User: The target is a DUF1491 domain-containing protein from Rhodospirillales.

Target sequence: MKTIRIKTEIWIKAHLRVCDRNLLPAVIRRRGDPDAGSILIKLDRLDGTCVILTRCQTVDGEQAWVKAFGELTSLDIDGEAYIAKQIALDPDIWLLEIEDPNAKYEIDGVLI

Starting binder sequence: GKELTREEAIKAIKKRYAKRFARIAKLILNNPKYSKEQKIELIKYYYKLKLYLARERIKRVLQ

Structure prediction before any mutation:
Amino acid sequence: MKTIRIKTEIWIKAHLRVCDRNLLPAVIRRRGDPDAGSILIKLDRLDGTCVILTRCQTVDGEQAWVKAFGELTSLDIDGEAYIAKQIALDPDIWLLEIEDPNAKYEIDGVLI
Amino acid sequence: GKELTREEAIKAIKKRYAKRFARIAKLILNNPKYSKEQKIELIKYYYKLKLYLARERIKRVLQ
């Protein structure tokens, strides 16, 4: 039923390589717990807006991604406020930032 | 060939992130919902953030 869980740091490093291959500049803004830390991804549209992705678990126990602001982009300032609140609530969380002005980024996994 | 030198690539990165900082700073300054104190703190925050991001991109050029 469950697949082998990949350590968060390993997933992050692999994902940075995927971003490099797809010519999407990506940066680790904050390191979290390397074993089991949660992940926030900020997709910067470079126009004052962004998309924030957070990892969740489905009812079946599978890993999935959700847009923190639903189907809408958020103002960059509001995205940063959301990030700061999540870090305060969960200090083990990782933050990855990706420059995606043309909305070309495709998350690896299920997007709810 | 037509590839940028390391020095040219670093200069381009610095210019790019300075422009991105200027853009978000302008949005902050033009938003009437923020007080002067809030504008100052937000501009400081984004300056540090854009500087950090530029440094990370420069690291990739330098390897």
């Amino acid at each position: 039923m469950k697949t082998i869980r990949i350590k968060t740091e390993i997933w992050i490093k692999a994902h940075l390589r995927v971003c490099d291959r797809n010519l999407l500049p990506a940066v680790i803004r904050r390191r979290g717990d390397p074993d089991a830390g949660s992940i926030l991804i900020k997709l910067d549209r470079l126009d004052g807006t962004c998309v924030i992705l957070t990892r969740c678990q489905t009812v079946d126990g599978e890993q999935a991604w959700v847009k923190a602001f639903g189907e809408l982009t958020s103002l960059d300032i509001d995205g940063e406020a959301y990030i700061a609140k999540q870090i305060a609530l969960d200090p083990d969380i990782w933050l990855l930032e990706i420059e995606d002005p043309n909305a070309k980024y495709e998350i690896d996994g299920v997007l709810i | 060939g037509k590839e940028l030198t390391r020095e040219e690539a670093i200069k381009a990165i610095k210019k790019r992130y300075a422009k991105r900082f200027a853009r978000i700073a302008k949005l902050i300054l033009n938003n009437p919902k923020y007080s002067k104190e809030q504008k100052i703190e937000l501009i400081k925050y984004y300056y540090k953030l854009k500087l950090y991001l530029a440094r990370e991109r420069i690291k990739r050029v330098l390897q």

Reply: All structures and binding changes here are computed predictions, not experimental observations.

User: Y52, in the binder's second helix, rests against target V27 and R29 and hydrogen-bonds to the backbone of I28. Is the Y52D variant predicted to bind more strongly?

Reply: No, it is predicted to bind more weakly. D52 holds no lasting contact, although binder L53 picks up target R29 and binder R57 picks up V27. Aspartate is probably too short and polar to replace the ring. The starting design remains the current lead.

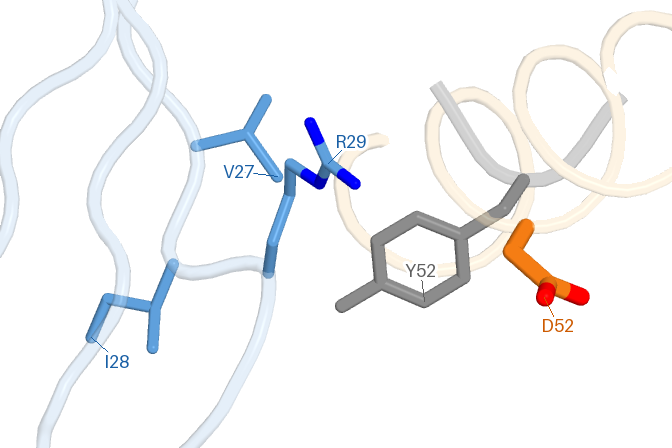
Y52D beside target V27, I28 and R29, with the old side chain gray, the new one orange and target residues blue. The close-ups each come from a single predicted structure, whose polar contacts are dashed; the text goes by what most predictions agree on, which may be fewer bonds.

User: Binder L49, in the same helix, leans on target R29. Classify L49Y as affinity-enhancing, affinity-reducing or neutral.

Reply: Strongly affinity-reducing, by prediction, so leucine stays. The variant has no reliable binding pose, leaving its contacts unknown. The space beside R29 may be too tight for a ring.

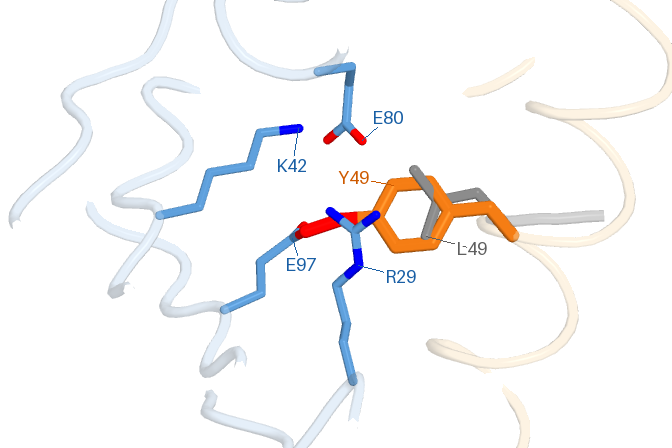
L49Y with target R29, K42, E80 and E97.

User: Y17, in the binder's first helix, hydrogen-bonds to target E99. What would you expect Y17K to do to binding?

Reply: Probably weaken it greatly, and tyrosine is kept. No dependable complex emerges. Lysine could in principle pair with glutamate, but its charge apparently cannot replace the reach and rigid shape of tyrosine.

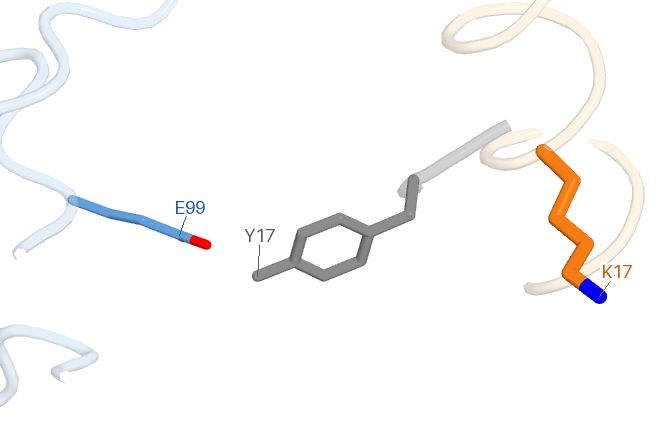
Y17K laid onto the earlier design's pose, with target E99.

User: Binder L53, in the second helix, sits against target V27 and E97. Is L53R predicted to bind more tightly?

Reply: No, far more weakly, so it is dropped. The binder cannot be placed with confidence. Despite the acidic E97, a long, charged side chain likely fits poorly against hydrophobic V27 and near the target's own R29.

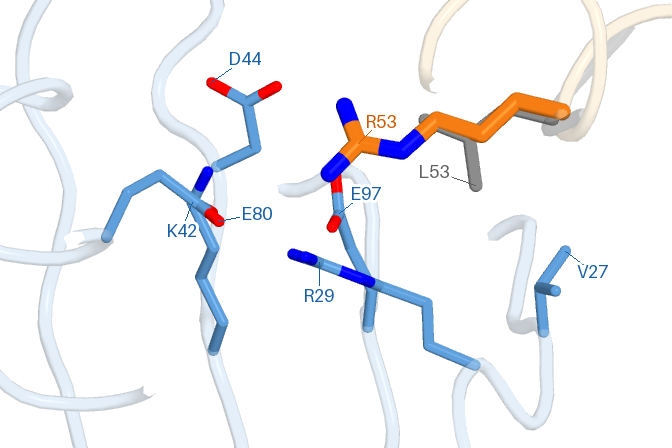
L53R laid onto the earlier design's pose, with target V27, R29, K42, D44, E80 and E97.

User: Back to binder Y52, which touches target V27, R29 and the I28 backbone. How would you classify Y52F?

Reply: Affinity-enhancing in the prediction, and it becomes the current lead. F52 keeps only the contact with R29, which binder L53 now also touches. Set beside Y52D, this suggests that the ring matters and the hydroxyl's hydrogen bond is dispensable, though the contacts do not show why removing it helps.

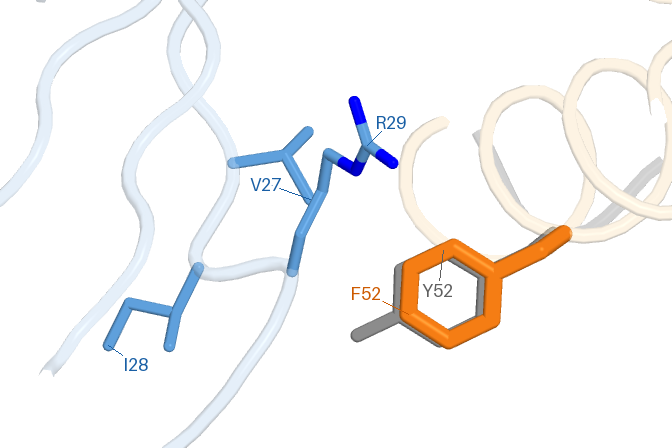
Y52F with target V27, I28 and R29.

User: Binder Y46, in the second helix, lies against target D76, I77 and E80, hydrogen-bonding to D76 and to the backbone of D76 and I77. What should Y46N do to binding?

Reply: It is expected to weaken it sharply, and the current lead stands. No credible pose is found. Asparagine can form hydrogen bonds, but probably lacks the length and surface to engage this target helix.

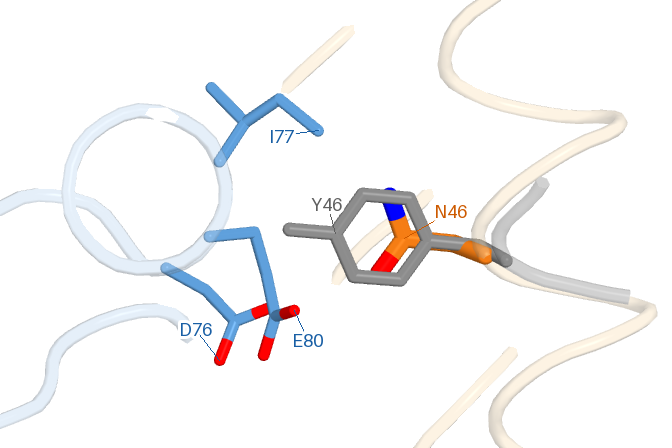
Y46N with target D76, I77 and E80.

User: Binder L53 now touches target V27, R29 and E97. Is L53Y predicted to strengthen binding?

Reply: No, predicted binding is much weaker, with no trustworthy pose, so L53 stays. With both arginine and tyrosine faring badly, this spot against the target's strands seems to need a compact hydrophobic side chain.

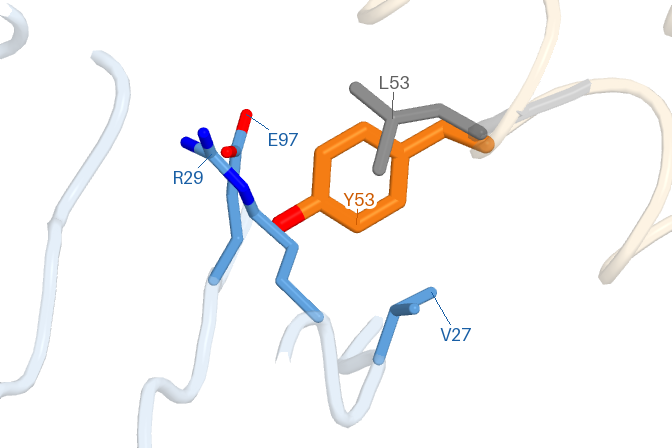
L53Y laid onto the earlier design's pose, with target V27, R29 and E97.

User: Binder R20, in the first helix, touches target L46 and forms a salt bridge with E99. Is R20Q enhancing, reducing or neutral for affinity?

Reply: Strongly enhancing, as modelled, making Y52F+R20Q the current lead. Q20 still touches L46 and now hydrogen-bonds to E99. Binder R16 takes up a salt bridge with E99, and binder Y17 settles against it too. A smaller, neutral side chain may give its neighbours room to gather around this glutamate.

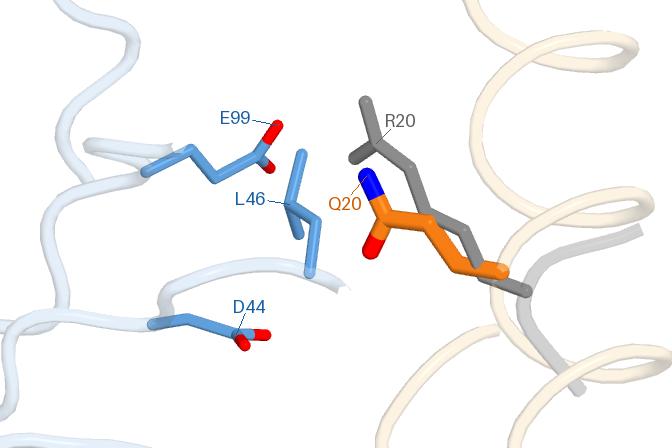
R20Q with target D44, L46 and E99.

User: Binder F52 rests on target R29. What effect on binding do you expect from F52P?

Reply: Probably a severe weakening, so phenylalanine remains. The binder has no well-defined placement. Proline removes the ring and lacks the backbone NH that a helix relies on, so it may also distort the second helix.

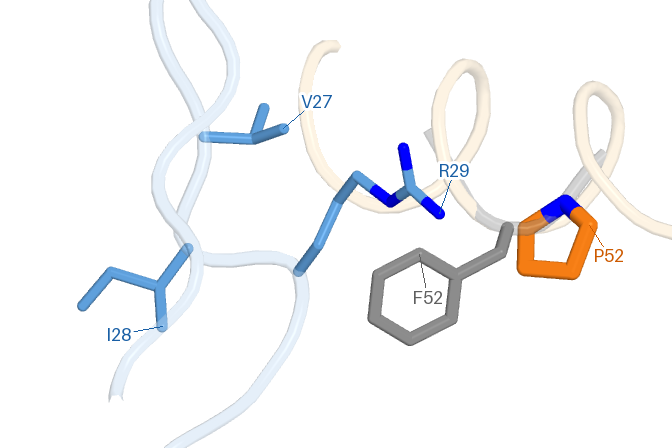
F52P with target V27, I28 and R29.

User: Binder L42, in the second helix, touches target I77. Is L42I predicted to bind more strongly?

Reply: No, the prediction is comparable, and the edit is not carried forward. I42 still meets I77, while binder Y46 loses its hydrogen bond to the target D76 backbone. Either hydrophobic shape seems adequate here.

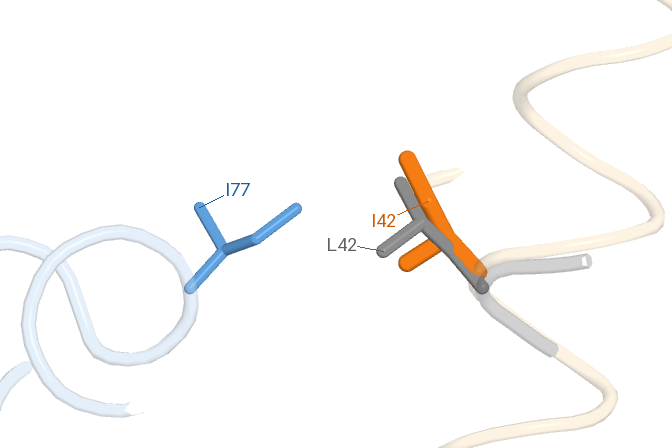
L42I with target I77.

User: Binder R16, in the first helix, has a salt bridge to target E99. How do you classify R16H?

Reply: Neutral for predicted affinity, so R16 is retained. H16 lies against E99 and hydrogen-bonds to it. A polar partner seems to serve about as well as a charged one, which suggests that this salt bridge alone does not account for the predicted gain from R20Q.

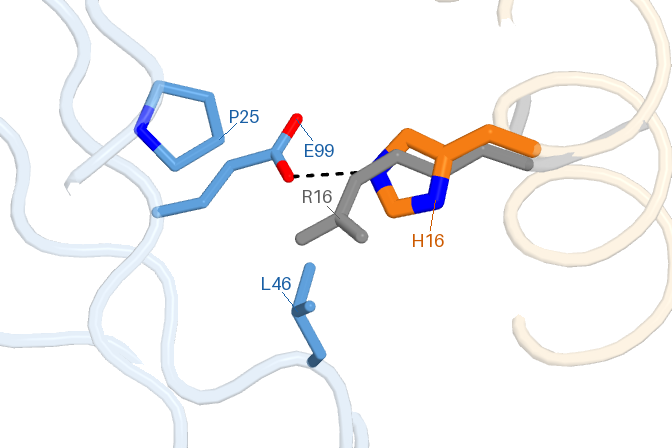
R16H with target P25, L46 and E99.

User: Binder E56, in the second helix, touches target V27. What would E56Y be expected to do to binding?

Reply: Probably weaken it, leaving the current lead unchanged. Y56 touches I28 as well as V27, but binder R60 loses its hydrogen bond to the target A26 backbone. The ring may gain its extra contact at the cost of displacing that neighbour.

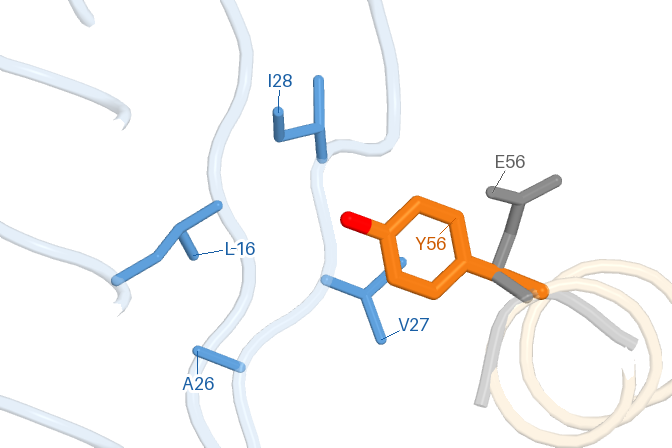
E56Y with target L16, A26, V27 and I28.

User: Next along the helix, binder R57 lies against target P25 and V27. Is R57K predicted to bind more tightly?

Reply: No, it is predicted to be weaker, and arginine stays. K57 keeps those contacts and adds a hydrogen bond to the target A26 backbone, but binder Y17 no longer rests on E99. Arginine's broader tip may help organize that area, though the contacts only hint at this.

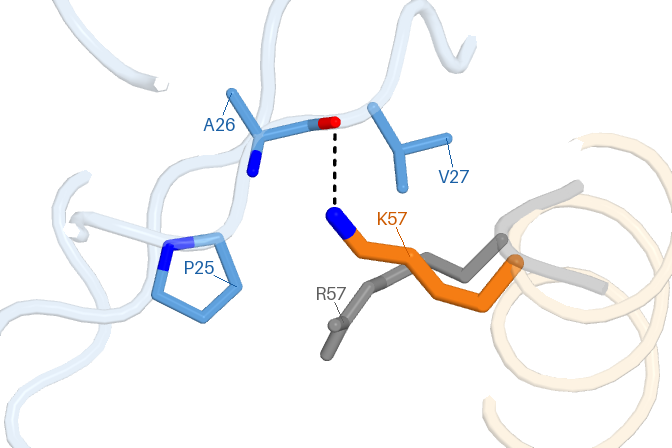
R57K with target P25, A26 and V27.

User: Binder K50, in the second helix, forms a salt bridge with target D44. Classify K50R by its effect on affinity.

Reply: Strongly reducing, according to the prediction, so lysine is kept. R50 preserves the salt bridge, while binder Y17 again stops resting on target E99. That hardly explains so large a drop, but the bulkier tip may crowd the site.

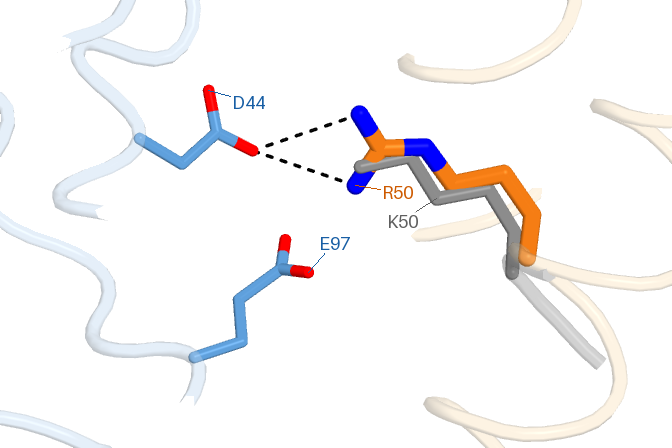
K50R with target D44 and E97.

User: In the current lead, binder Y46 still touches target D76, I77 and E80 and hydrogen-bonds to D76 and I77. What do you expect from Y46N with Q20 present?

Reply: Probably much weaker binding again, with no reliable pose, so Y46 stays. The change in the first helix apparently cannot make up for losing this tyrosine.

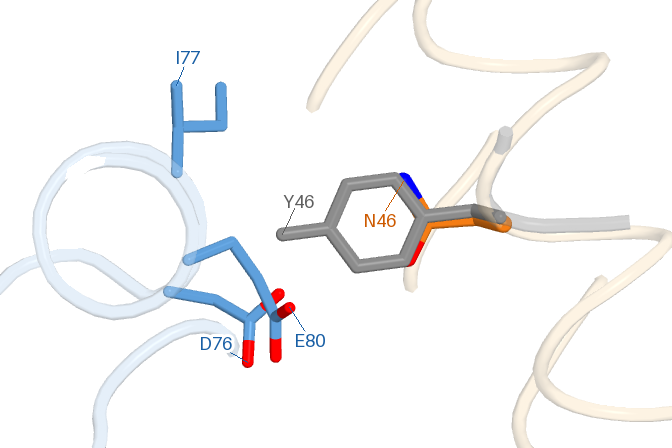
Y46N in the Q20-containing binder, with target D76, I77 and E80.

User: Binder L49 still leans on target R29. Is the L49F variant predicted to bind more strongly?

Reply: No, far more weakly, and it is set aside. F49 reaches target E97 as well as R29, but binder Y46 loses its hydrogen bond to the I77 backbone. Since tyrosine also fares badly here, ring bulk is a likelier problem than the hydroxyl.

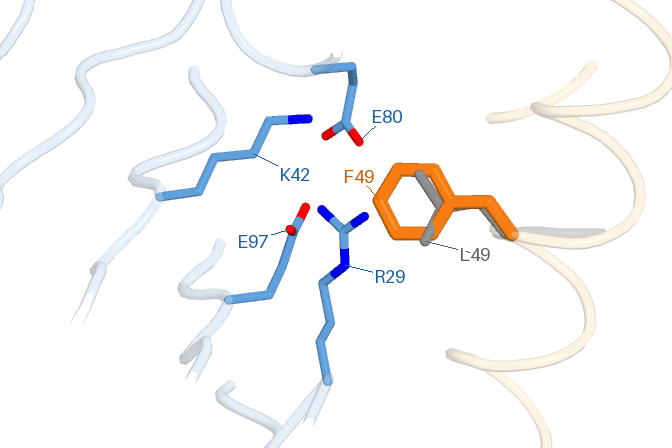
L49F with target R29, K42, E80 and E97.

User: Y34, in the loop between the binder's helices, touches target I77. Would you call Y34F enhancing, reducing or neutral?

Reply: Neutral in predicted affinity, so the current lead keeps Y34. F34 meets I77 as before, suggesting that the hydroxyl adds little to this hydrophobic contact.

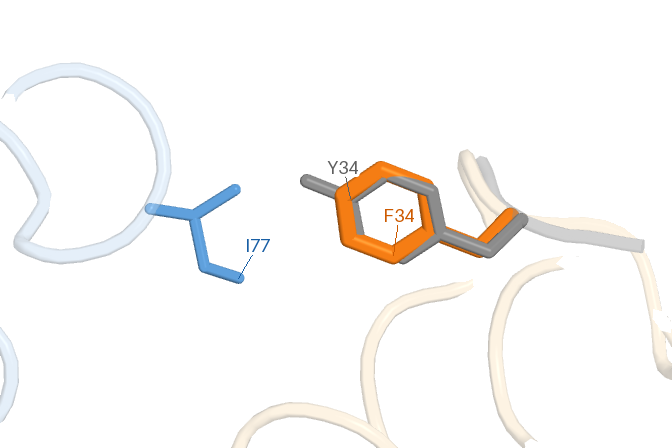
Y34F with target I77.

User: Binder Y45, in the second helix, rests on target E80 and hydrogen-bonds to it. What would you expect Y45D to do to binding?

Reply: Probably weaken it greatly, so it is not adopted. D45 has no persistent contact, and the binder shifts. Binder R16 and Y17 move against target L46, R16 and Q20 lose their bonds to target E99, and binder R23 trades its backbone hydrogen bond from target L46 to D47. Losing the ring and placing a negative charge near E80 likely unseats this side of the interface.

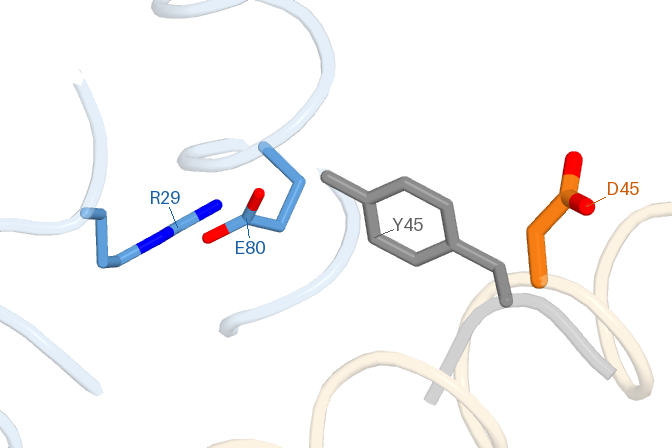
Y45D with target R29 and E80.

User: Which design is best overall?

Reply: Y52F+R20Q, which has a confidently modelled interface and is predicted to bind far more strongly than the starting design.

Final binder sequence: GKELTREEAIKAIKKRYAKQFARIAKLILNNPKYSKEQKIELIKYYYKLKLFLARERIKRVLQ

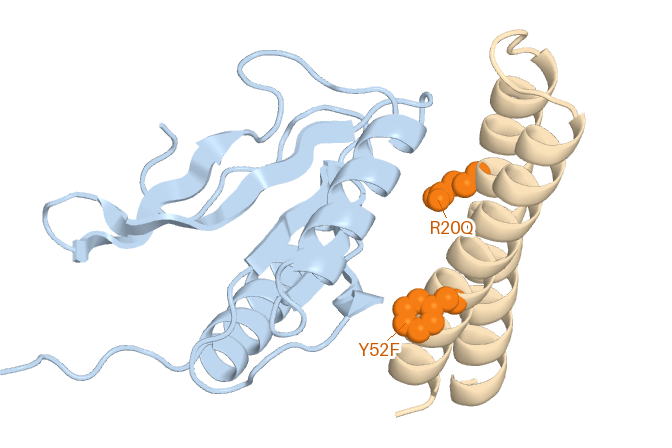
The final complex, with the target pale blue, the binder pale orange and the side chains that differ from the start as orange spheres.

User: What does this target want from a binder?

Reply: The predictions favor tyrosines at binder positions 45 and 46, supplying rings and hydrogen bonds to the target helix bearing D76, I77 and E80. The nearby hydrophobic contacts with I77 are more forgiving, accepting leucine or isoleucine at binder 42 and tyrosine or phenylalanine at 34.

Against the target's strands, around V27, R29 and E97, they favor leucines at binder 49 and 53 and phenylalanine at 52. Lysine is preferred at binder 50 for target D44, glutamate over tyrosine at 56, and arginine over lysine at 57. Around target E99, they favor binder Y17, a neutral glutamine at 20, and arginine or histidine at 16. Binder R23 and R60 also bond to the target, but no variant tests them.

The predictions argue against rings at binder 49, 53 or 56, short polar replacements at 45, 46 or 52, proline at 52, lysine at 17, and arginine at 20, 50 or 53. A matching charge or an added contact is not enough here, and each side chain seems to need a shape that leaves its neighbours' contacts intact.